A loop tyrosine, touched by both helices of the starting binder, was the most distinctive residue of this site on the CTCK domain of human Slit homolog 2 protein. The binder was a 75-residue minibinder with a basic loop between its helices.

Target sequence: CRGERIRDYYQKQQGYAACQTTKKVSRLECRGGCAGGQCCGPLRSKRRKYSFECTDGSSFVDEVEKVVKCGCTRCV

Starting binder: VQIIRTLIAVLQAAAEIYKAKIEPLHGEFQRIVNKPRKRRRERRRLRRLIRQLKPLQRPYGELQRSIAKLQAILA

Predicted structure:
Amino acid sequence: CRGERIRDYYQKQQGYAACQTTKKVSRLECRGGCAGGQCCGPLRSKRRKYSFECTDGSSFVDEVEKVVKCGCTRCV
Amino acid sequence: VQIIRTLIAVLQAAAEIYKAKIEPLHGEFQRIVNKPRKRRRERRRLRRLIRQLKPLQRPYGELQRSIAKLQAILA
């Protein structure tokens, strides 16, 4: 289980609008398998504010939860 | 009065064309954006969907607002 580094825009849906951050977000995406029936996933995250622009012309600022550490934990 | 009604019908027809193009793109965006893990191809697809939706959703909103103004004139 390891964190793959991703530096790319973050997308979210806001109502019926499709929205994307105006700057690339550095984060980890957890990949790989775990032994003993555990699940590979985030162990620690940080919250950072980013500006979003939407397809309907609107914009807003919201927090993005960035994964900073990956590991194996009990599956939920 | 008849000119305004004709204009409303033209604008409504244009709005329906945009709506028909928007719906499948928005559905695909919603499906992919809700995935807990995304591959690089899927992230690229989300960016592409946003580029495709922008020129559709903005004119659609403008058409709907124009239609509402014209309908209010007829009331």

All structures and effects on binding here were computed predictions, not measurements.

At the start, helix 1 lay against target Q11, K12, Q13 and the tyrosine, Y16. The loop hydrogen-bonded to target E29 and C40, and helix 2 ran from target I6 and D8 to T55. Below, residues belong to the binder unless marked as the target's.

Trial 1 was A14K/R43I/S66A. A14 and S66 had no stable contacts, while R43 packed against target I6 and formed salt bridges with target D8 and E29, close to the positive target R27. The variant ranked better and became the running best. I43 rested on target I6 and D8, and R40 gained a salt bridge to target E4 and a hydrogen bond to the target R5 backbone. Relief of charge repulsion may have helped, although R43I was not tested alone.

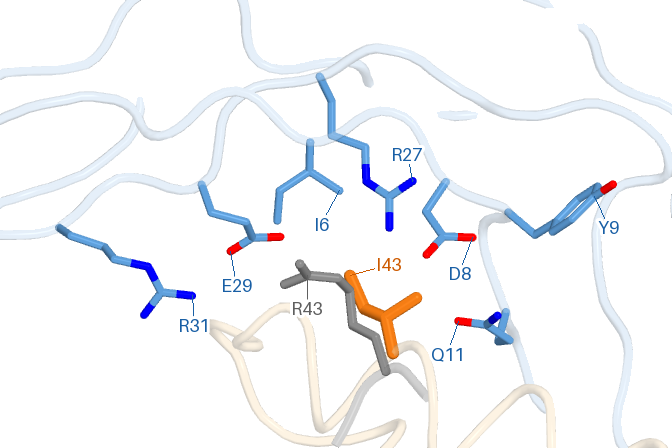
R43I, old side chain in gray and new in orange, with target residues including I6, D8, R27 and E29 in blue. Dashes in these pictures mark polar contacts in a single prediction; the text counts only contacts that most of the models share.

Trial 2 made F29Y/K38Q/Q57S. F29 had nestled among target Q11, K12, Q13 and A18, the K38 backbone had bonded to target E29 and R31, and Q57 had hydrogen-bonded to target T55 and the target Y16 backbone. Predicted affinity was far lower. The binder could not be placed reliably, so explanations were tentative: the added hydroxyl may have fitted poorly, or serine may have been too short to replace glutamine.

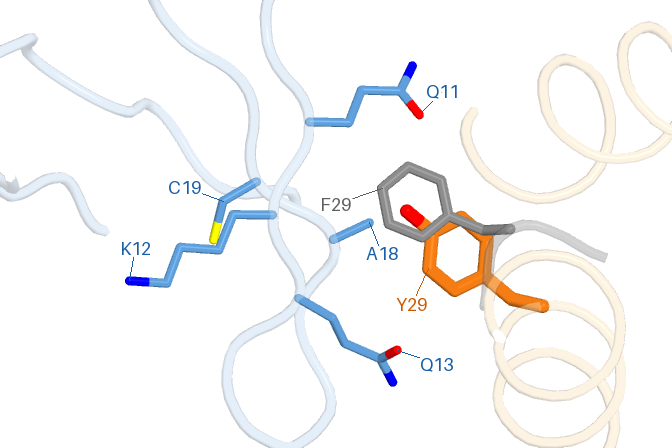
F29Y with target Q11, K12, Q13 and A18.

Trial 3 was the single substitution Q30E, at a residue leaning on target Q13. The ranking hardly moved, and the running best stayed. E30 kept that contact, while R47 gained packing with target D8, R58 reached target G57, and K54 left target T55. With no salt bridge formed, the new charge apparently added little.

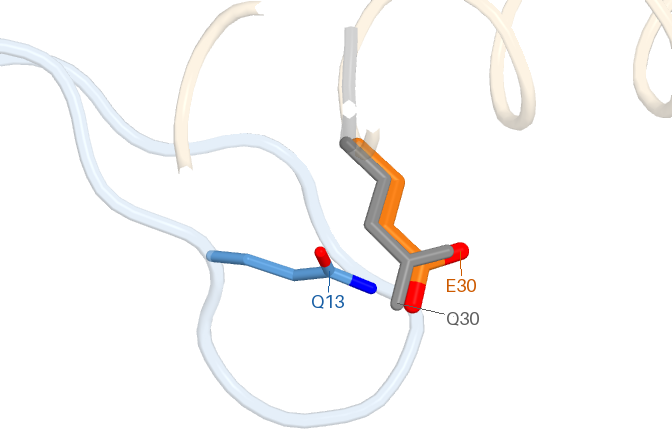
Q30E beside target Q13.

In trial 4, F29W/R37Y/K38E changed the ring lying against target Q11 to Q13, along with R37, which bonded to the backbone of target C30 and C40, and K38, which bonded to target E29 and R31. The calculation strongly disfavored it. No trustworthy binding geometry emerged, leaving extra bulk at position 29 and disruption of the loop as possible causes.

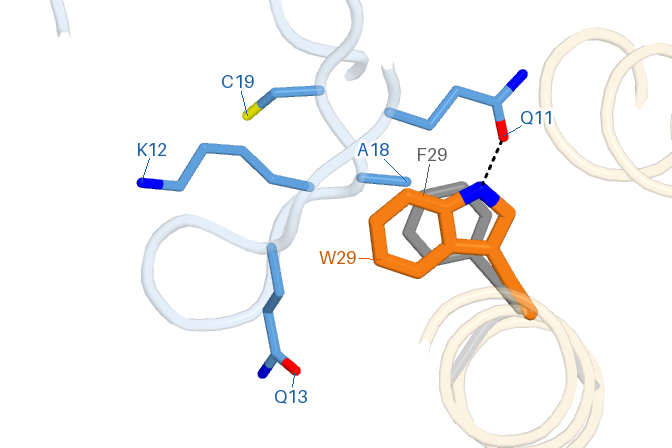
F29W with target Q11, K12, Q13 and A18.

Trial 5, V33L, lengthened a side chain that touched target Q11 and K12. It came out about level with the running best and was not kept. L33 also reached target Q13 and I22 met target Y16, but F29 lost its contact with target Q13. The packing seemed to have been redistributed with little net gain.

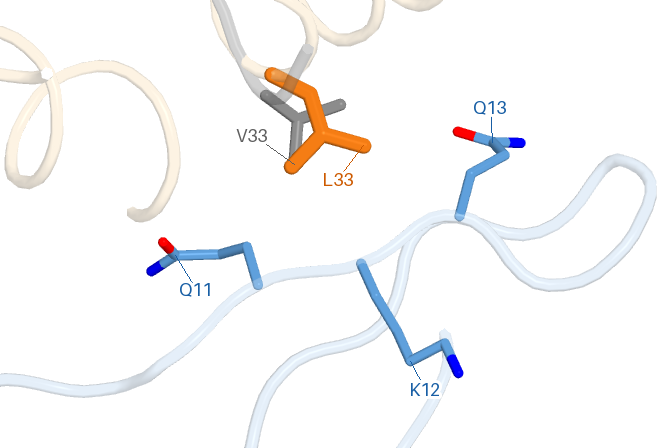
V33L next to target Q11, K12 and Q13.

Trial 6 tested I50W, where isoleucine sat against target A18, Q20 and T55. Predicted affinity was essentially unchanged, so isoleucine stayed. W50 added packing with target C19 and E53 and hydrogen bonds to the backbone of target A18 and E53, and K54 paired with target E53. However, F29 lost target K12 and Q13, so gains on one helix may have been paid for on the other.

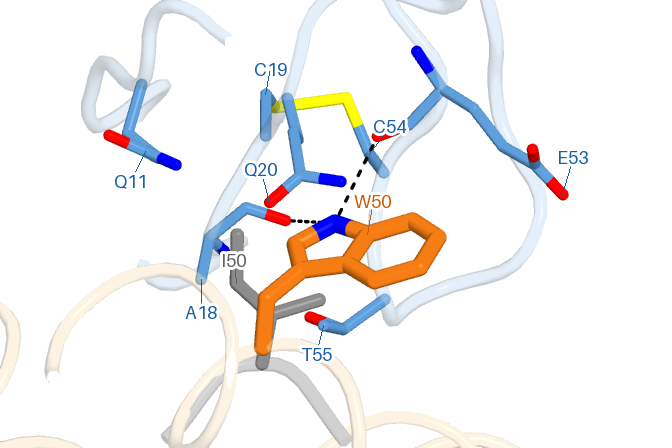
I50W among target A18, C19, Q20, E53 and T55.

Trial 7 combined H26I/R40V/L46H. H26 had hydrogen-bonded to target Q13 and the target Y16 backbone, R40 had held target E4 and R5, and L46 had rested on target Q11. This design ranked far worse and had no dependable placement. Lost polar bonds or a more polar residue at position 46 could have contributed, but the effects could not be separated.

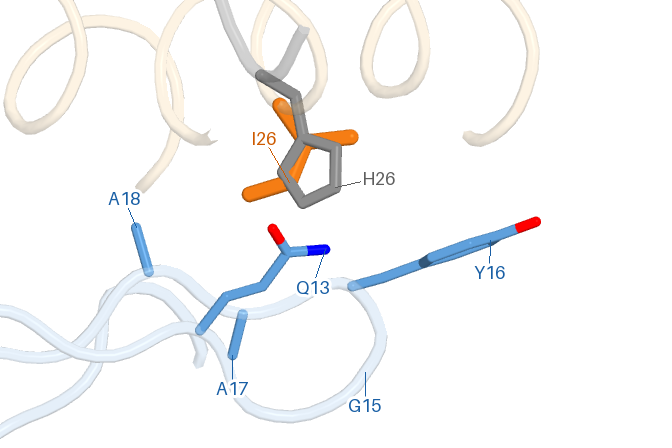
H26I near target Q13, Y16 and A18.

Trial 8, F29N/Q30Y/R40N, replaced both F29 and Q30 beside target Q13, plus the arginine paired with target E4. It fell far behind in the prediction, and its pose was too uncertain to interpret. Asparagine offers neither a phenyl ring's broad surface nor arginine's reach and charge, and either loss might have mattered.

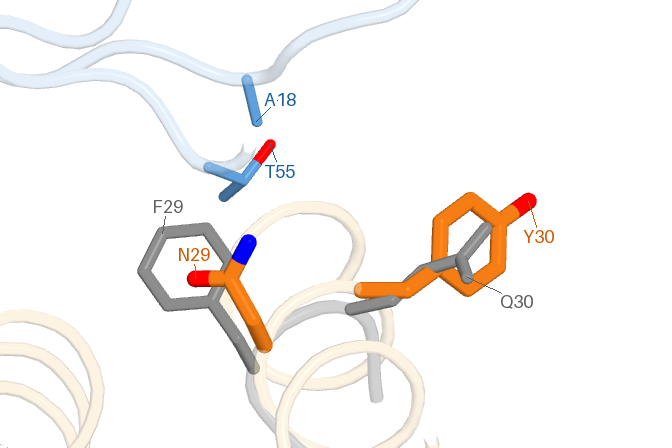
F29N and Q30Y, with the old binder overlaid on the new pose and target A18 and T55 drawn.

Trial 9 was Q30Y/K38E/R58N. Q30 had touched target Q13, K38 had bonded through its backbone to target E29 and R31, and R58 had grazed target T55. The calculation had no clear preference, and the running best stood. Y30 and N58 made similar contacts to their predecessors. E38 kept the backbone bonds and paired with target R27, though near the negative target E29. Elsewhere, links to target Q13, C40 and E4 were lost, perhaps offsetting that gain. This suggested that K38E and Q30Y alone did not explain trials 4 and 8.

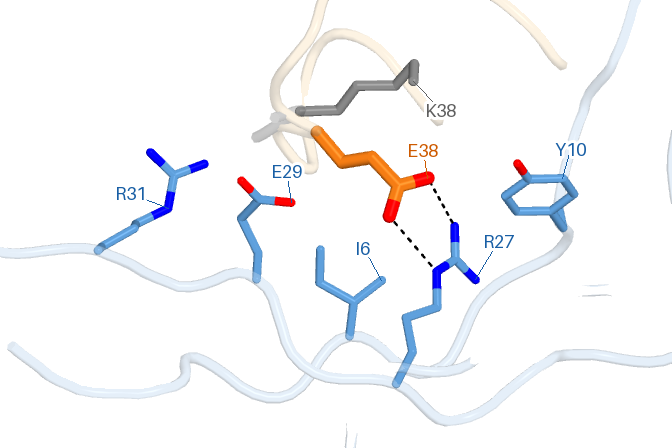
K38E with target R27, E29 and R31.

Trial 10 introduced E23D/H26L/V33L. E23 had no lasting contact, H26 hydrogen-bonded to target Q13 and Y16, and V33 touched target Q11 and K12. Predicted affinity was higher, and all three substitutions were carried forward. D23 now hydrogen-bonded to target Y16, while I22, L26 and Y60 packed around that tyrosine, and L33 extended to target Q13. Because V33L alone had been neutral, the gain probably needed one or both of the other substitutions, plausibly through fuller enclosure of the tyrosine.

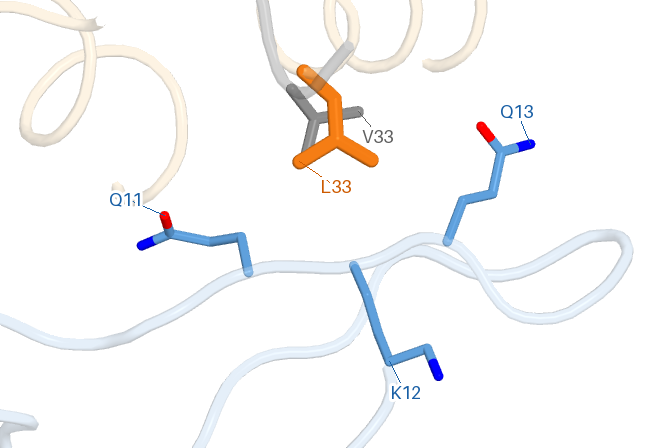
V33L alongside target Q11, K12 and Q13.

Trial 11, A9Q/P59I/G61Q, altered residues with no consistent target contact. It ranked about the same and was set aside. Q9 and I59 remained off the interface, Q61 met target D56, and L26 reached target A17, while R37 lost its bond to target C30. These positions were probably too peripheral to matter much.

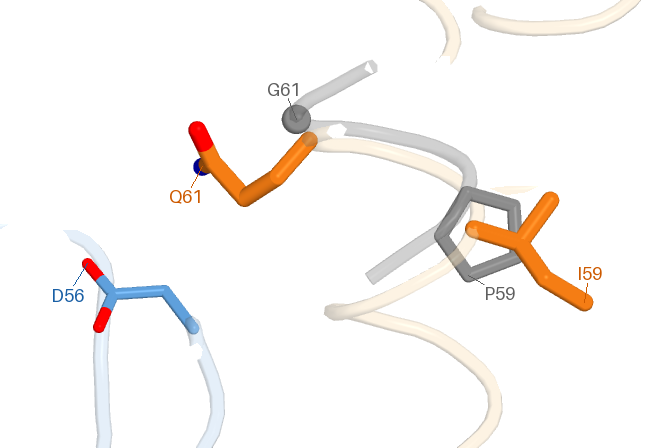
G61Q and P59I with target D56.

Trial 12 made F29A/R39Q/L53V. F29 had covered target Q11 to Q13 and A18, R39 had pressed against the like-charged target R31, and L53 had touched target T55. The result was heavily disfavored by the calculation, with no credible docking arrangement. Removing the ring was a plausible cause, since every F29 replacement so far had accompanied a large drop, though always alongside other substitutions.

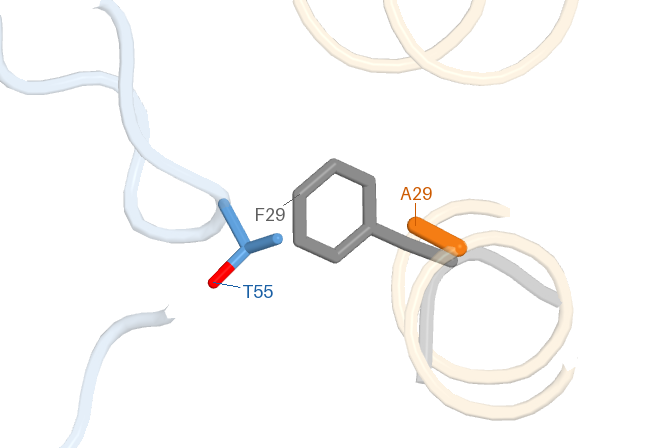
F29A, with the old binder superimposed on the new pose and target T55 drawn.

In trial 13, I43L swapped the residue on target I6 and D8 for its isomer. Predicted affinity stayed roughly level, and I43 was retained. L43 only brushed target I6, D8, Q11 and R27, and R40 lost its bonds to target E4 and R5. The thinner contacts did not explain the unchanged ranking.

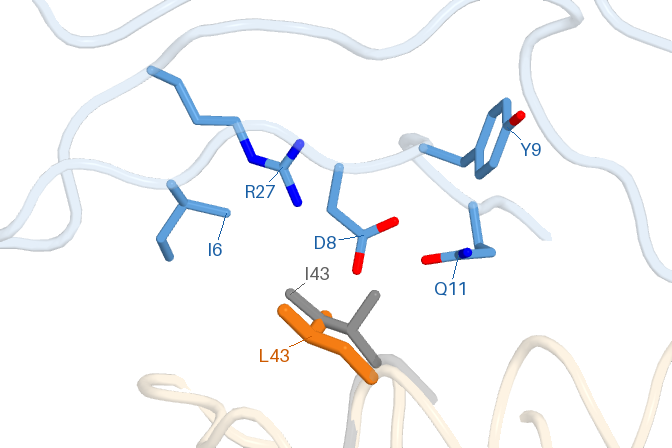
I43L near target I6, D8, Q11 and R27.

Trial 14 was L33Q/I43K/R47L. L33 had lain along target Q11 to Q13, I43 had touched target I6 and D8, and R47 had paired with target D8 while resting on target Y9. The design came out far behind in the prediction. Q33 touched target K12 and bonded to the target Q13 backbone, but K43 and L47 made only glancing contacts, and R40 lost its salt bridge. Leaving target D8 without its polar partner, and returning positive charge to position 43, may both have hurt.

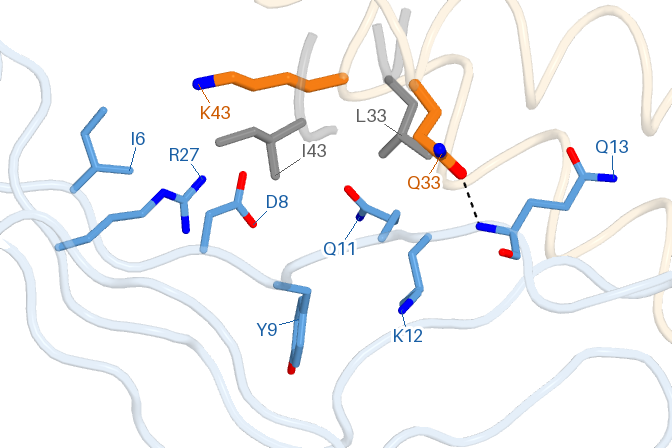
L33Q and I43K with target I6, D8, K12, Q13 and R27.

Trial 15, R47N, changed only the arginine that contacted target D8 and Y9. It ranked slightly better and became the running best. N47 hydrogen-bonded to target D8 and Q11, and I50 gained packing against target A18 and C19. The shorter amide may have let helix 2 settle more snugly while still satisfying the aspartate.

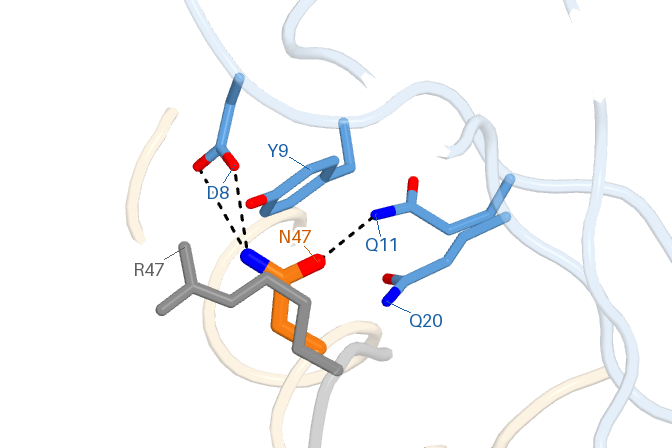
R47N among target D8, Y9, Q11 and Q20.

Trial 16 tested Q30E/N47R/E62I. Q30 had skimmed target Q13, N47 had bonded to target D8 and Q11, and E62 had no regular partner. The prediction was about even, so nothing was carried forward. R47 regained target D8 and Y9, I50 lost target A18 and C19, and E30 and I62 added no contacts. Asparagine's advantage was probably small enough to be masked by the accompanying substitutions.

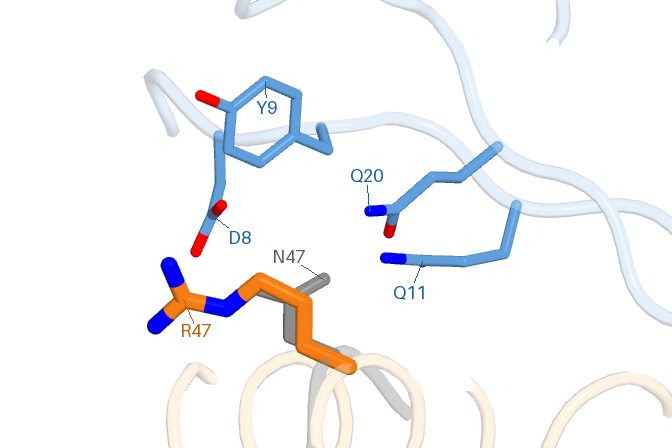
N47R among target D8, Y9, Q11 and Q20.

Trial 17 combined F29W/Q30L/R37N. F29 had sat against target Q11 to Q13 and A18, Q30 had lightly touched target Q13, and R37 had contacted target E29 and the target C40 backbone. Predicted affinity was lower. W29 stayed in place and hydrogen-bonded to target Q11, L30 packed against target Q13, and the N37 backbone bonded to target R31. Meanwhile L33 lost target Q13, and I50 traded target C19 and T55 for target Q11. The larger ring may have displaced its neighbors, although both designs containing W29 also lacked R37.

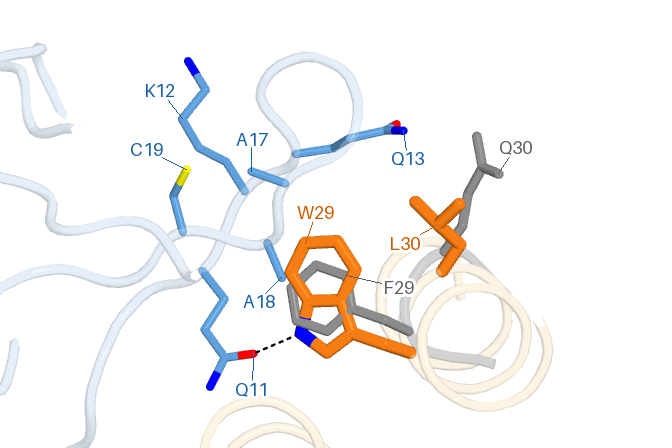
F29W and Q30L with target Q11, K12, Q13 and A18.

Trial 18 was K19M/I43M/N47I. K19 had just reached target Y16, I43 had packed against target I6 and D8, and N47 had bonded to target D8 and Q11. It ranked far worse. M19 stayed marginal, M43 kept only target I6, I47 made faint contacts without hydrogen bonds, and R37 let go of target E29 and C40. As in trial 14, a nonpolar residue facing target D8 was a likely liability, though position 43 changed both times too.

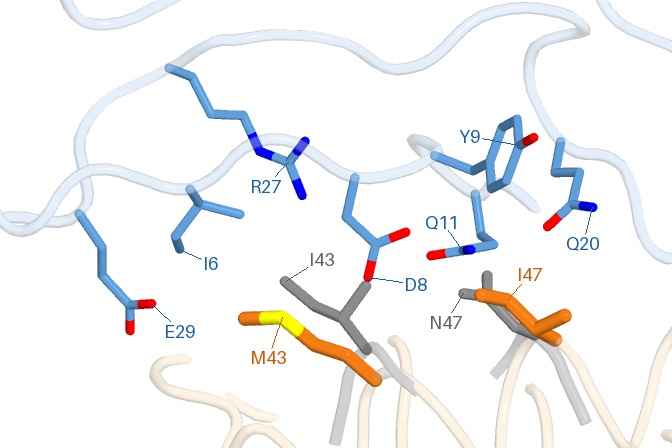
I43M and N47I with target I6, D8, Y9 and Q11.

The overall best was the design from trial 15, carrying A14K/E23D/H26L/V33L/R43I/R47N/S66A. It ranked far better than the start, with a moderately confident predicted interface.

Final binder: VQIIRTLIAVLQAKAEIYKAKIDPLLGEFQRILNKPRKRRREIRRLNRLIRQLKPLQRPYGELQRAIAKLQAILA

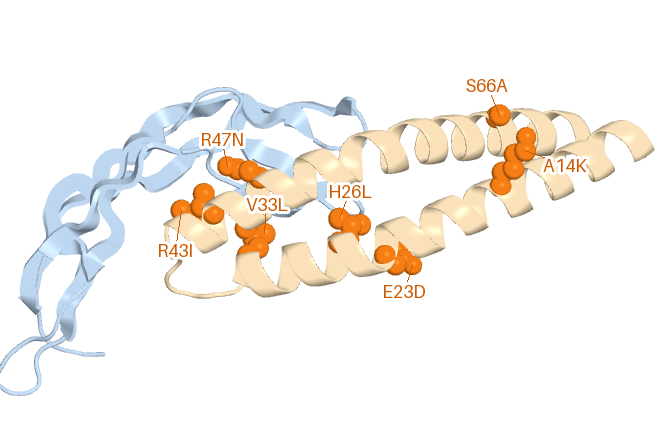
The final complex, with the target in pale blue, the binder in pale orange and side chains differing from the start as orange spheres.

On helix 1, the predictions favored surrounding target Y16 with nonpolar I22 and L26 and a hydrogen bond acceptor at position 23, helped by Y60 from helix 2. They also favored keeping phenylalanine at 29 against target Q11 to Q13 and A18, with valine or leucine beside it at 33. On helix 2, they favored a branched nonpolar residue at 43 by target I6, and a hydrogen bond donor at 47 for target D8, with asparagine slightly ahead of arginine. The best design also kept L46 on target Q11, I50, L53, K54 and Q57 around target T55, and R37 and R40 bonded to the target backbone.

Changes at 30, tryptophan at 50 and the peripheral substitutions of trial 11 brought no predicted gain. The calculation disfavored designs that replaced F29, put a nonpolar residue at 47, or gave up R37, R40 or Q57. Those substitutions were only tested in combination, so each was a risk to avoid rather than an established cause.